# Changing a nanobody against a transcriptional regulator

The target is a transcriptional regulator from Pseudomonadota, possibly just one domain: MGIIKKETNVTPTFSEKPTPEEVKAARINAGLTQVQAAARFGYSLRNWQAKEDAGSNGRSLSIGEYELLLLMGNSHPTLVATHRVVTKLTNK

The starting nanobody, numbered sequentially like the target, is: QVQLVETGGGLVQPGGSLRLSCTASGFLFNIFFMTWYRQAPGKQRELVAVINSDTGQANYTDSVRGRFTISRDNTKNMVYLQMNSLKPEDTAVYYCNVFRYRSWGQGTQVTVSS

Predicted structure:
């Protein structure tokens, strides 16, 4: 009997927020347009574009948002993510 | 220590082709996406192409899509950039890089001129 030994991982993957260049590389790695990324992350297009602009006053993505972007692009260094299979269970 | 060594640059006429190579060492090559960037004199460095480690899927910026092909060989720790239909505006020093590495190698010069 295999017990899944999962403790909540509290060690941060990254110690710093991504740079705008790193956000752009991760988005392109995920195959997303800026419109798609903005919509997926709940930002306006203009706000997303600022996150990729090294010359803006804008903030980059948070570390958690960056991790999600990397997971969407199959490029997180230590984690993988899959979509939960949503099927019609017999007992809903 | 991470090392990234770019080779394969040169002088070529418009419409010509070049193949760049990047030799990588000092990190687990197979788990990180790899990138090519370029920098023309007096301009900001710009992303050119990205290749995923898991899927091998390649993605490109609009200015090179359809003309450039990024590939990787995990057995040799190599990344390649095949550049076709070269234009004068492709003239730049080309750098490879790896996921979040914030230092750069020497790069390789590509010059496209008649």
């Amino acid at each position: 009997m295999g017990i899944i030994k999962k403790e909540t991982n509290v060690t941060p993957t990254f110690s710093e927020k991504p740079t705008p260049e790193e956000v752009k590389a991760a988005r392109i790695n995920a195959g997303l347009t800026q419109v798609q990324a903005a919509a997926r992350f709940g930002y306006s297009l203009r706000n997303w574009q600022a996150k990729e602009d090294a010359g803006s006053n804008g903030r980059s993505l948070s570390i958690g948002e960056y991790e999600l972007l990397l997971l969407m692009g199959n490029s997180h260094p230590t984690l993988v993510a899959t979509h939960r299979v949503v099927t019609k269970l017999t007992n809903k | 220590q991470v090392q990234l060594v770019e080779t394969g640059g040169g002088l070529v006429q418009p419409g010509g082709s070049l193949r760049l190579s990047c030799t990588a060492s000092g990190f687990l090559f197979n788990i990180f996406f790899m990138t090519w960037y370029r920098q023309a004199p007096g301009k900001q460095r710009e992303l050119v192409a990205v290749i995923n480690s898991d899927t091998g899927q390649a993605n490109y910026t609009d200015s090179v899509r359809g003309r450039f092909t990024i590939s990787r060989d995990n057995t040799k720790n190599m990344v390649y950039l095949q550049m076709n239909s070269l234009k004068p505006e492709d003239t730049a020093v080309y750098y490879c890089n790896v996921f979040r590495y914030r230092s750069w190698g020497q790069g390789t010069q590509v010059t496209v001129s008649s």

All structures and effects on binding here are computed predictions, not measurements.

## F33Y and N52L

What happens when the binder takes F33Y in CDR1 and N52L in CDR2? Affinity is expected to fall sharply, and no reliable pose emerges. F33 packed against target A25, A26, N29 and S75, while N52 hydrogen-bonded to target N29 and the G73 backbone. Leucine's side chain cannot make those bonds, which may contribute.

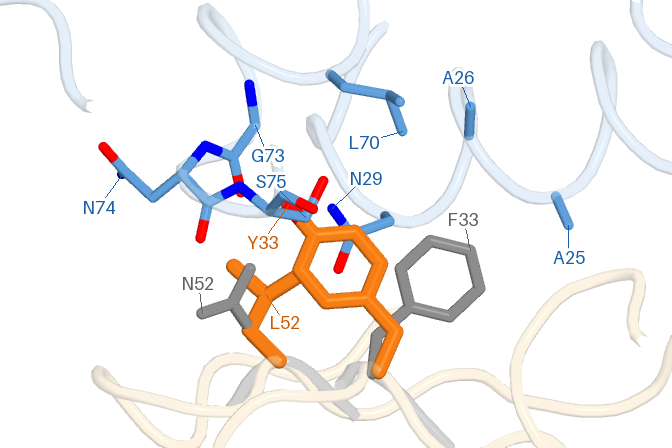
F33Y and N52L on the earlier pose near target A25, N29 and G73, with old side chains gray, new ones orange and target residues blue. Dashes in these pictures mark polar contacts in a single prediction; the text counts only contacts that most of the models share.

## F33W and I51M

How about F33W with I51M in CDR2? The pair is expected to reduce affinity greatly, again without a dependable pose. Binder I51 only grazed target N29. Tryptophan may be too bulky for the helical surface under F33, though neither change is tested alone.

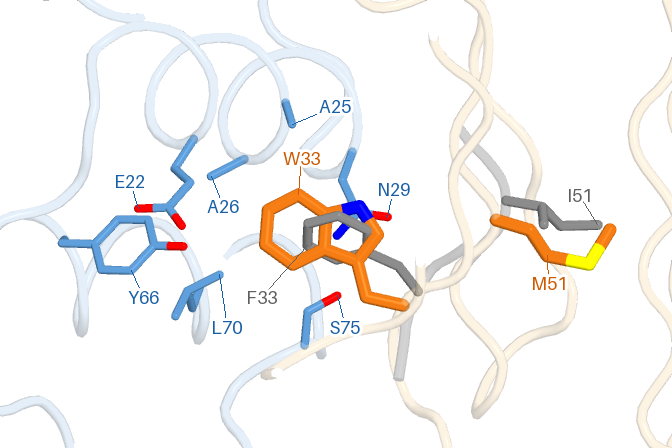
F33W and I51M near target A25, A26 and N29.

## I51L and R100D

What follows from I51L plus R100D in CDR3? A steep loss of affinity is expected, and the pose is uncertain. Binder R100 formed a salt bridge with target E22, bonded to the E16 and K17 backbone, and packed against F14 and Y66. Aspartate may be repelled by those glutamates.

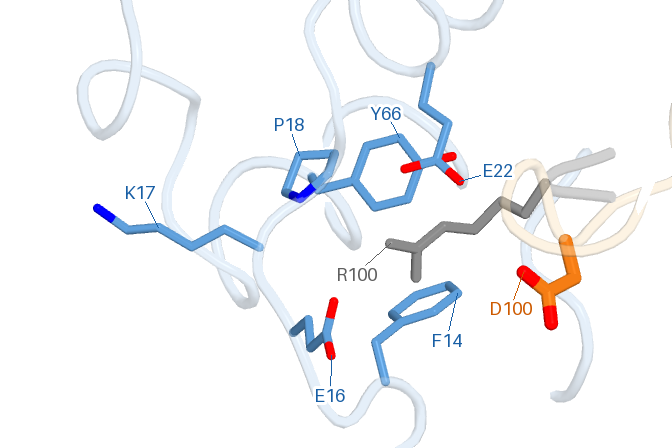
R100D near target F14, E16 and E22.

## D54N and F99L

Do D54N in CDR2 and F99L in CDR3 matter? Expected affinity hardly moves, so neither is kept. Binder N54 gains a hydrogen bond to the target N74 backbone, while L99 trades phenylalanine's contacts with target F14, L70 and P77 for E22. Gains and losses may cancel.

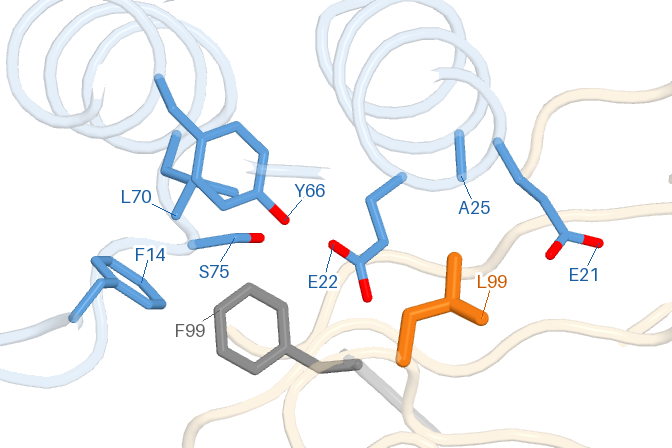
F99L near target F14, E22 and L70.

## F99L and R102K

And if F99L comes with R102K, also in CDR3? This mutant is expected to reduce affinity considerably. L99 rests against target Y66, L70 and P77. Binder R102 formed salt bridges with target E16 and E22, but lysine keeps only E16, and the framework R45 bridge to target E21 disappears. Weaker charge pairing is a plausible cause.

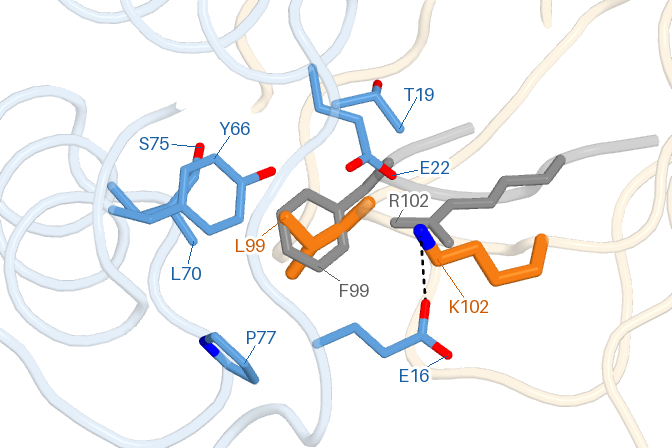
F99L and R102K near target E16, E22 and L70.

## F33Y and F99Q

What do F33Y and F99Q do together? They are expected to reduce affinity. Y33 retains phenylalanine's contacts and adds a hydrogen bond to the target A26 backbone. Q99 exchanges packing against target F14, L70 and P77 for a bond to the S75 backbone. Extra hydrogen bonds need not help, since burying polar groups costs them their water.

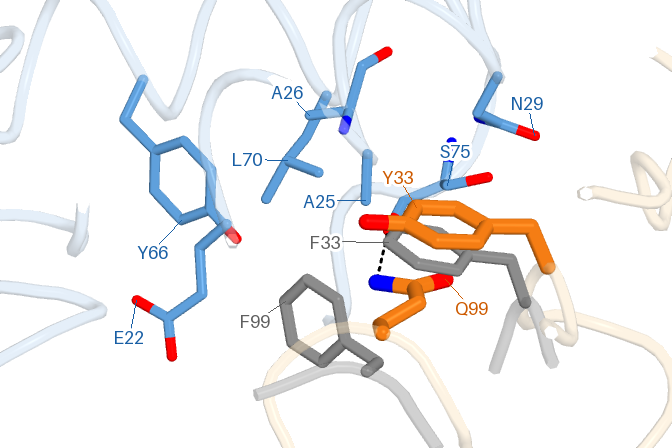
F33Y and F99Q near target A26, L70 and S75.

## F33Y, S53I and R100G

How does F33Y fare with S53I in CDR2 and R100G? Expected affinity drops steeply, with no trustworthy pose. Binder S53 had no stable target contact, and glycine removes the side chain that paired with target E22. Blame cannot be assigned, although every mutant altering F33 has scored poorly so far.

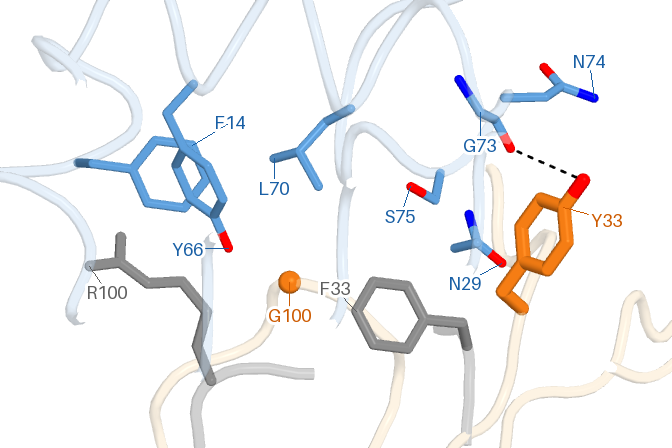
F33Y and R100G near target F14, N29 and S75.

## F32G and S53I

What about F32G in CDR1 with S53I? These changes are expected to enhance affinity, and both are carried forward. F32 brushed target P77, G32 brushes S75, and position 53 still has no stable contact. Binder N52 gains a hydrogen bond to target S75, while R100 loses its backbone bonds to E16 and K17. Glycine may let the loop settle differently, but the contacts offer no clear explanation.

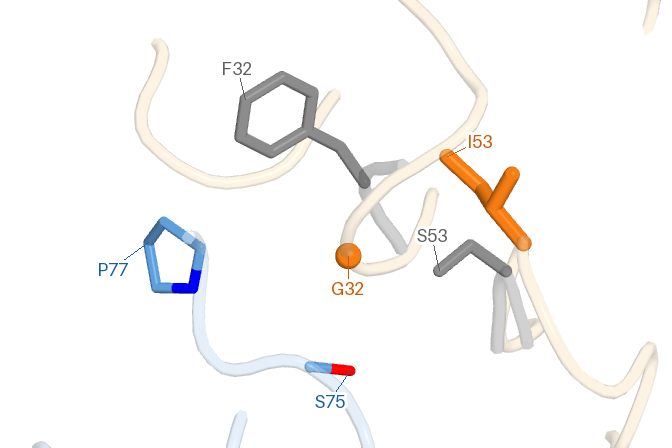
F32G and S53I near target S75 and P77.

## I31V and Q57I

Where do I31V in CDR1 and Q57I in CDR2 take the best design so far? They are expected to enhance affinity further, and both stay. I31 only skimmed the target's S75–P77 loop, whereas the smaller valine packs against S75 and P77, suggesting a closer fit. Neither residue at 57 makes steady contact, though isoleucine could help indirectly.

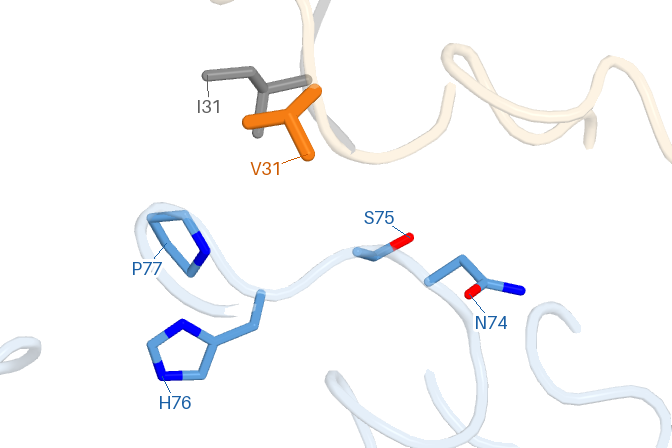
I31V near target S75, H76 and P77.

## F29S and F99Q

What comes of F29S in the binder's CDR1 with F99Q? Affinity is expected to stay about level, and neither is adopted. Binder position 29 makes no steady contact either way. Q99 swaps packing against target L70 and P77 for hydrogen bonds to Y66 and the E22 backbone, perhaps offsetting the loss of binder V31's packing.

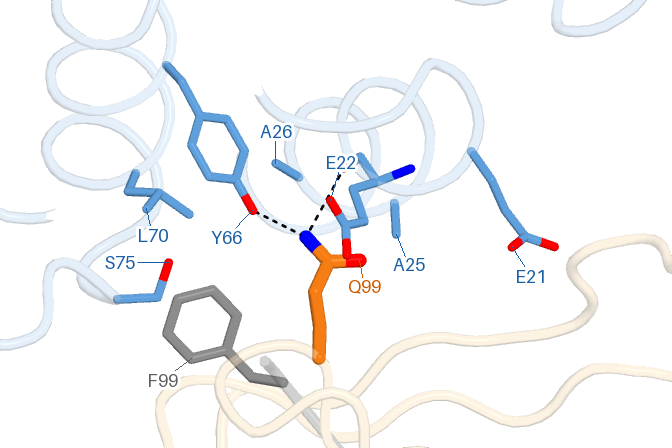
F99Q near target E22, Y66 and L70.

## V31P and D54A

How does the binder respond to V31P and D54A? The pair is expected to reduce affinity. Proline loses valine's contacts with target S75 and P77, possibly by constraining the loop. Alanine, like the aspartate before it, merely grazes target N74.

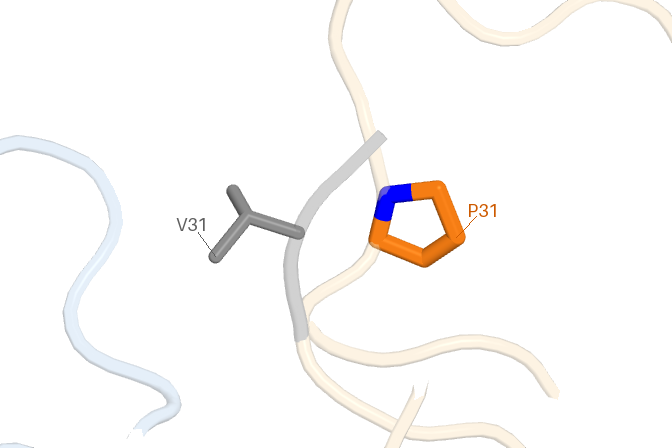
V31P, with the old binder laid onto the new pose and no target residue close enough to draw.

## N30S, D54G and F99Q

What if N30S in CDR1 joins D54G and F99Q? No real change in affinity is expected, so none is retained. Binder S30 and G54 make no steady contact. Q99 hydrogen-bonds to target S75 instead of packing against L70 and P77. Binder R100 regains its salt bridge with target E22, but N52 loses its bond to S75 and V31 its contact with P77.

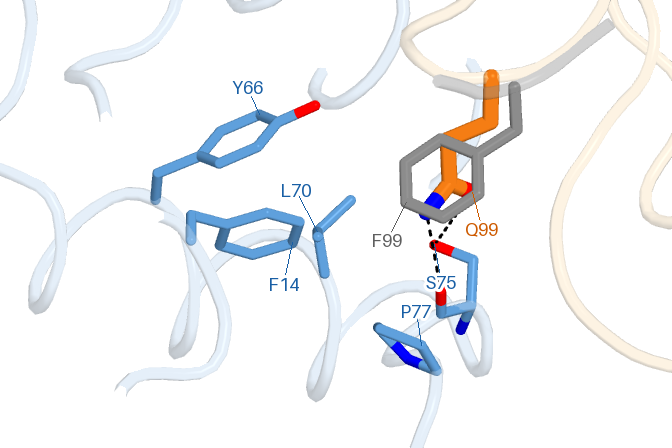
F99Q near target L70, S75 and P77.

## V31S and F33Q

What do V31S and F33Q bring? A large reduction in affinity is expected. S31 bonds to the target H76 backbone but gives up P77. Q33 touches target N29 and bonds to S75, yet leaves A25 and A26. The new polar bonds apparently cannot replace the nonpolar packing.

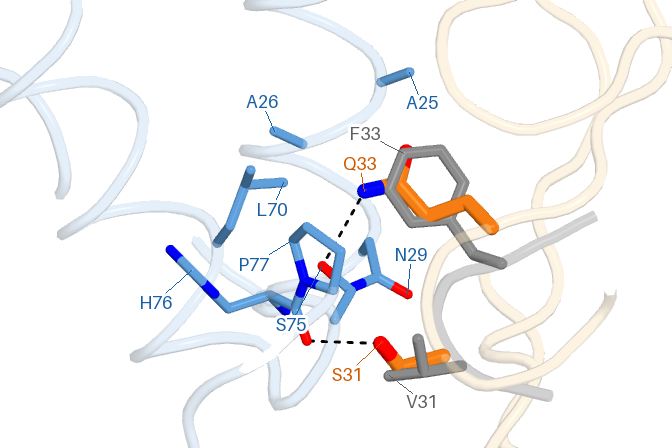
V31S and F33Q near target A25, A26, S75 and P77.

## G32L, N52D and F99Y

And the combination of G32L, N52D and F99Y? It is expected to reduce affinity severely, with no convincing pose. Binder N52 bonded to target N29, S75 and the G73 and N74 backbone, and aspartate cannot donate hydrogen bonds to carbonyls. Leucine may also crowd G32's backbone contact with target S75, while tyrosine brings a hydroxyl toward L70 and P77. Any of these could contribute.

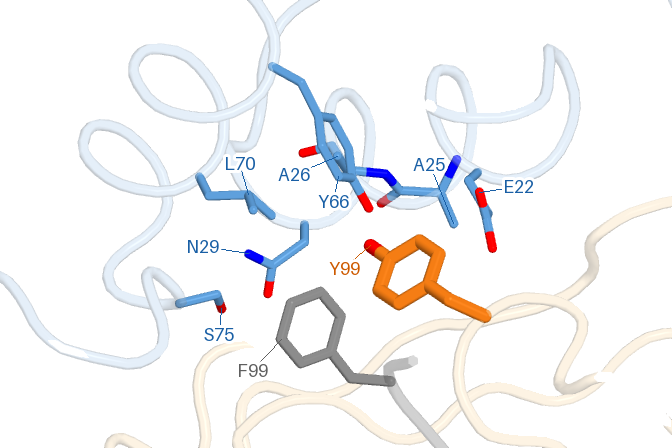
F99Y on the earlier pose near target Y66, L70 and S75.

## D54G, F99Q and R100G

What results from D54G and F99Q with R100G? This mutant is expected to enhance affinity, and all three changes are kept. G54 leaves target N74, and Q99 trades L70 and P77 for the S75 backbone. G100 gives up arginine's contacts with target T13, F14 and P77, while framework W104 now packs against target E21.

The same D54G and F99Q were neutral beside N30S, which hints at R100G without isolating it. Glycine may let CDR3 relax, and its earlier poor showing came alongside F33Y, in a different background.

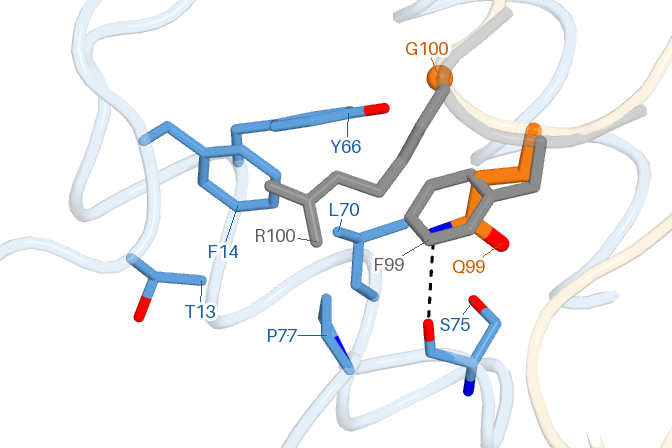
F99Q and R100G near target T13, F14 and S75.

## G32P and F33Y

What is the effect of G32P with F33Y? Expected affinity falls a long way. P32 packs against target S75, which glycine touched lightly, and Y33 keeps phenylalanine's partners. However, binder V31 loses target S75 and W104 loses E21. A stiffer loop or the added hydroxyl may shift the fit.

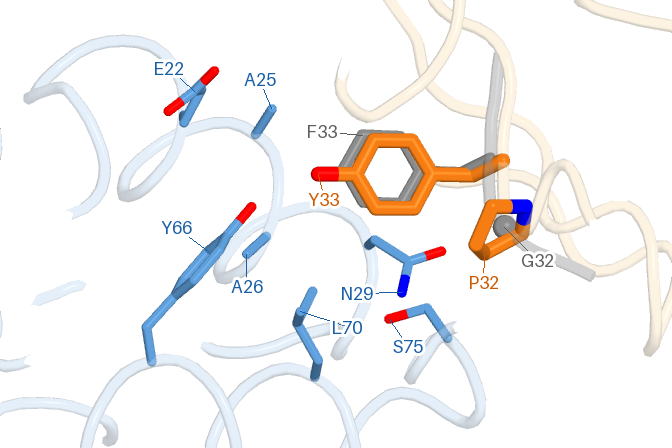
G32P and F33Y near target A25, N29 and S75.

## What this target wants

The best design carries I31V, F32G, S53I, D54G, Q57I, F99Q and R100G. Its interface is modelled confidently, and its expected affinity is far above the starting design's: QVQLVETGGGLVQPGGSLRLSCTASGFLFNVGFMTWYRQAPGKQRELVAVINIGTGIANYTDSVRGRFTISRDNTKNMVYLQMNSLKPEDTAVYYCNVQGYRSWGQGTQVTVSS

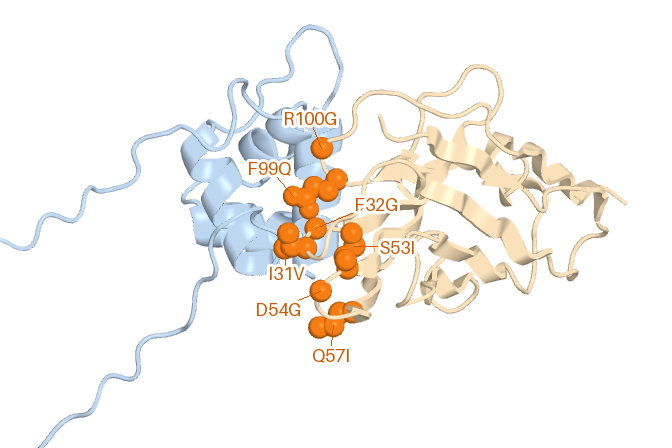
The final complex, with the target pale blue, the binder pale orange and side chains differing from the start as orange spheres.

The predictions favor phenylalanine at binder position 33, against target A25, A26, N29 and S75. Every mutant with tyrosine, tryptophan or glutamine there fared worse, though always with other changes. They also favor a compact nonpolar V31 beside flexible G32 at the target's S75–P77 loop, and a neutral amide, N52, bonding to target N29 and the G73 and N74 backbone.

Binder R45 and R102 pair with target E21, E16 and E22, while L47, V50 and N59 meet the helix around target I28. Of these, only R102 was varied. Binder positions 54 and 99 are more tolerant, with Q99 bonding to the target S75 backbone, and position 100 can do without a side chain.

With the caution that changes came in groups, the predictions argue against proline at binder positions 31 or 32, serine at 31, leucine at 32, leucine or aspartate at 52, aspartate at 100 and lysine at 102.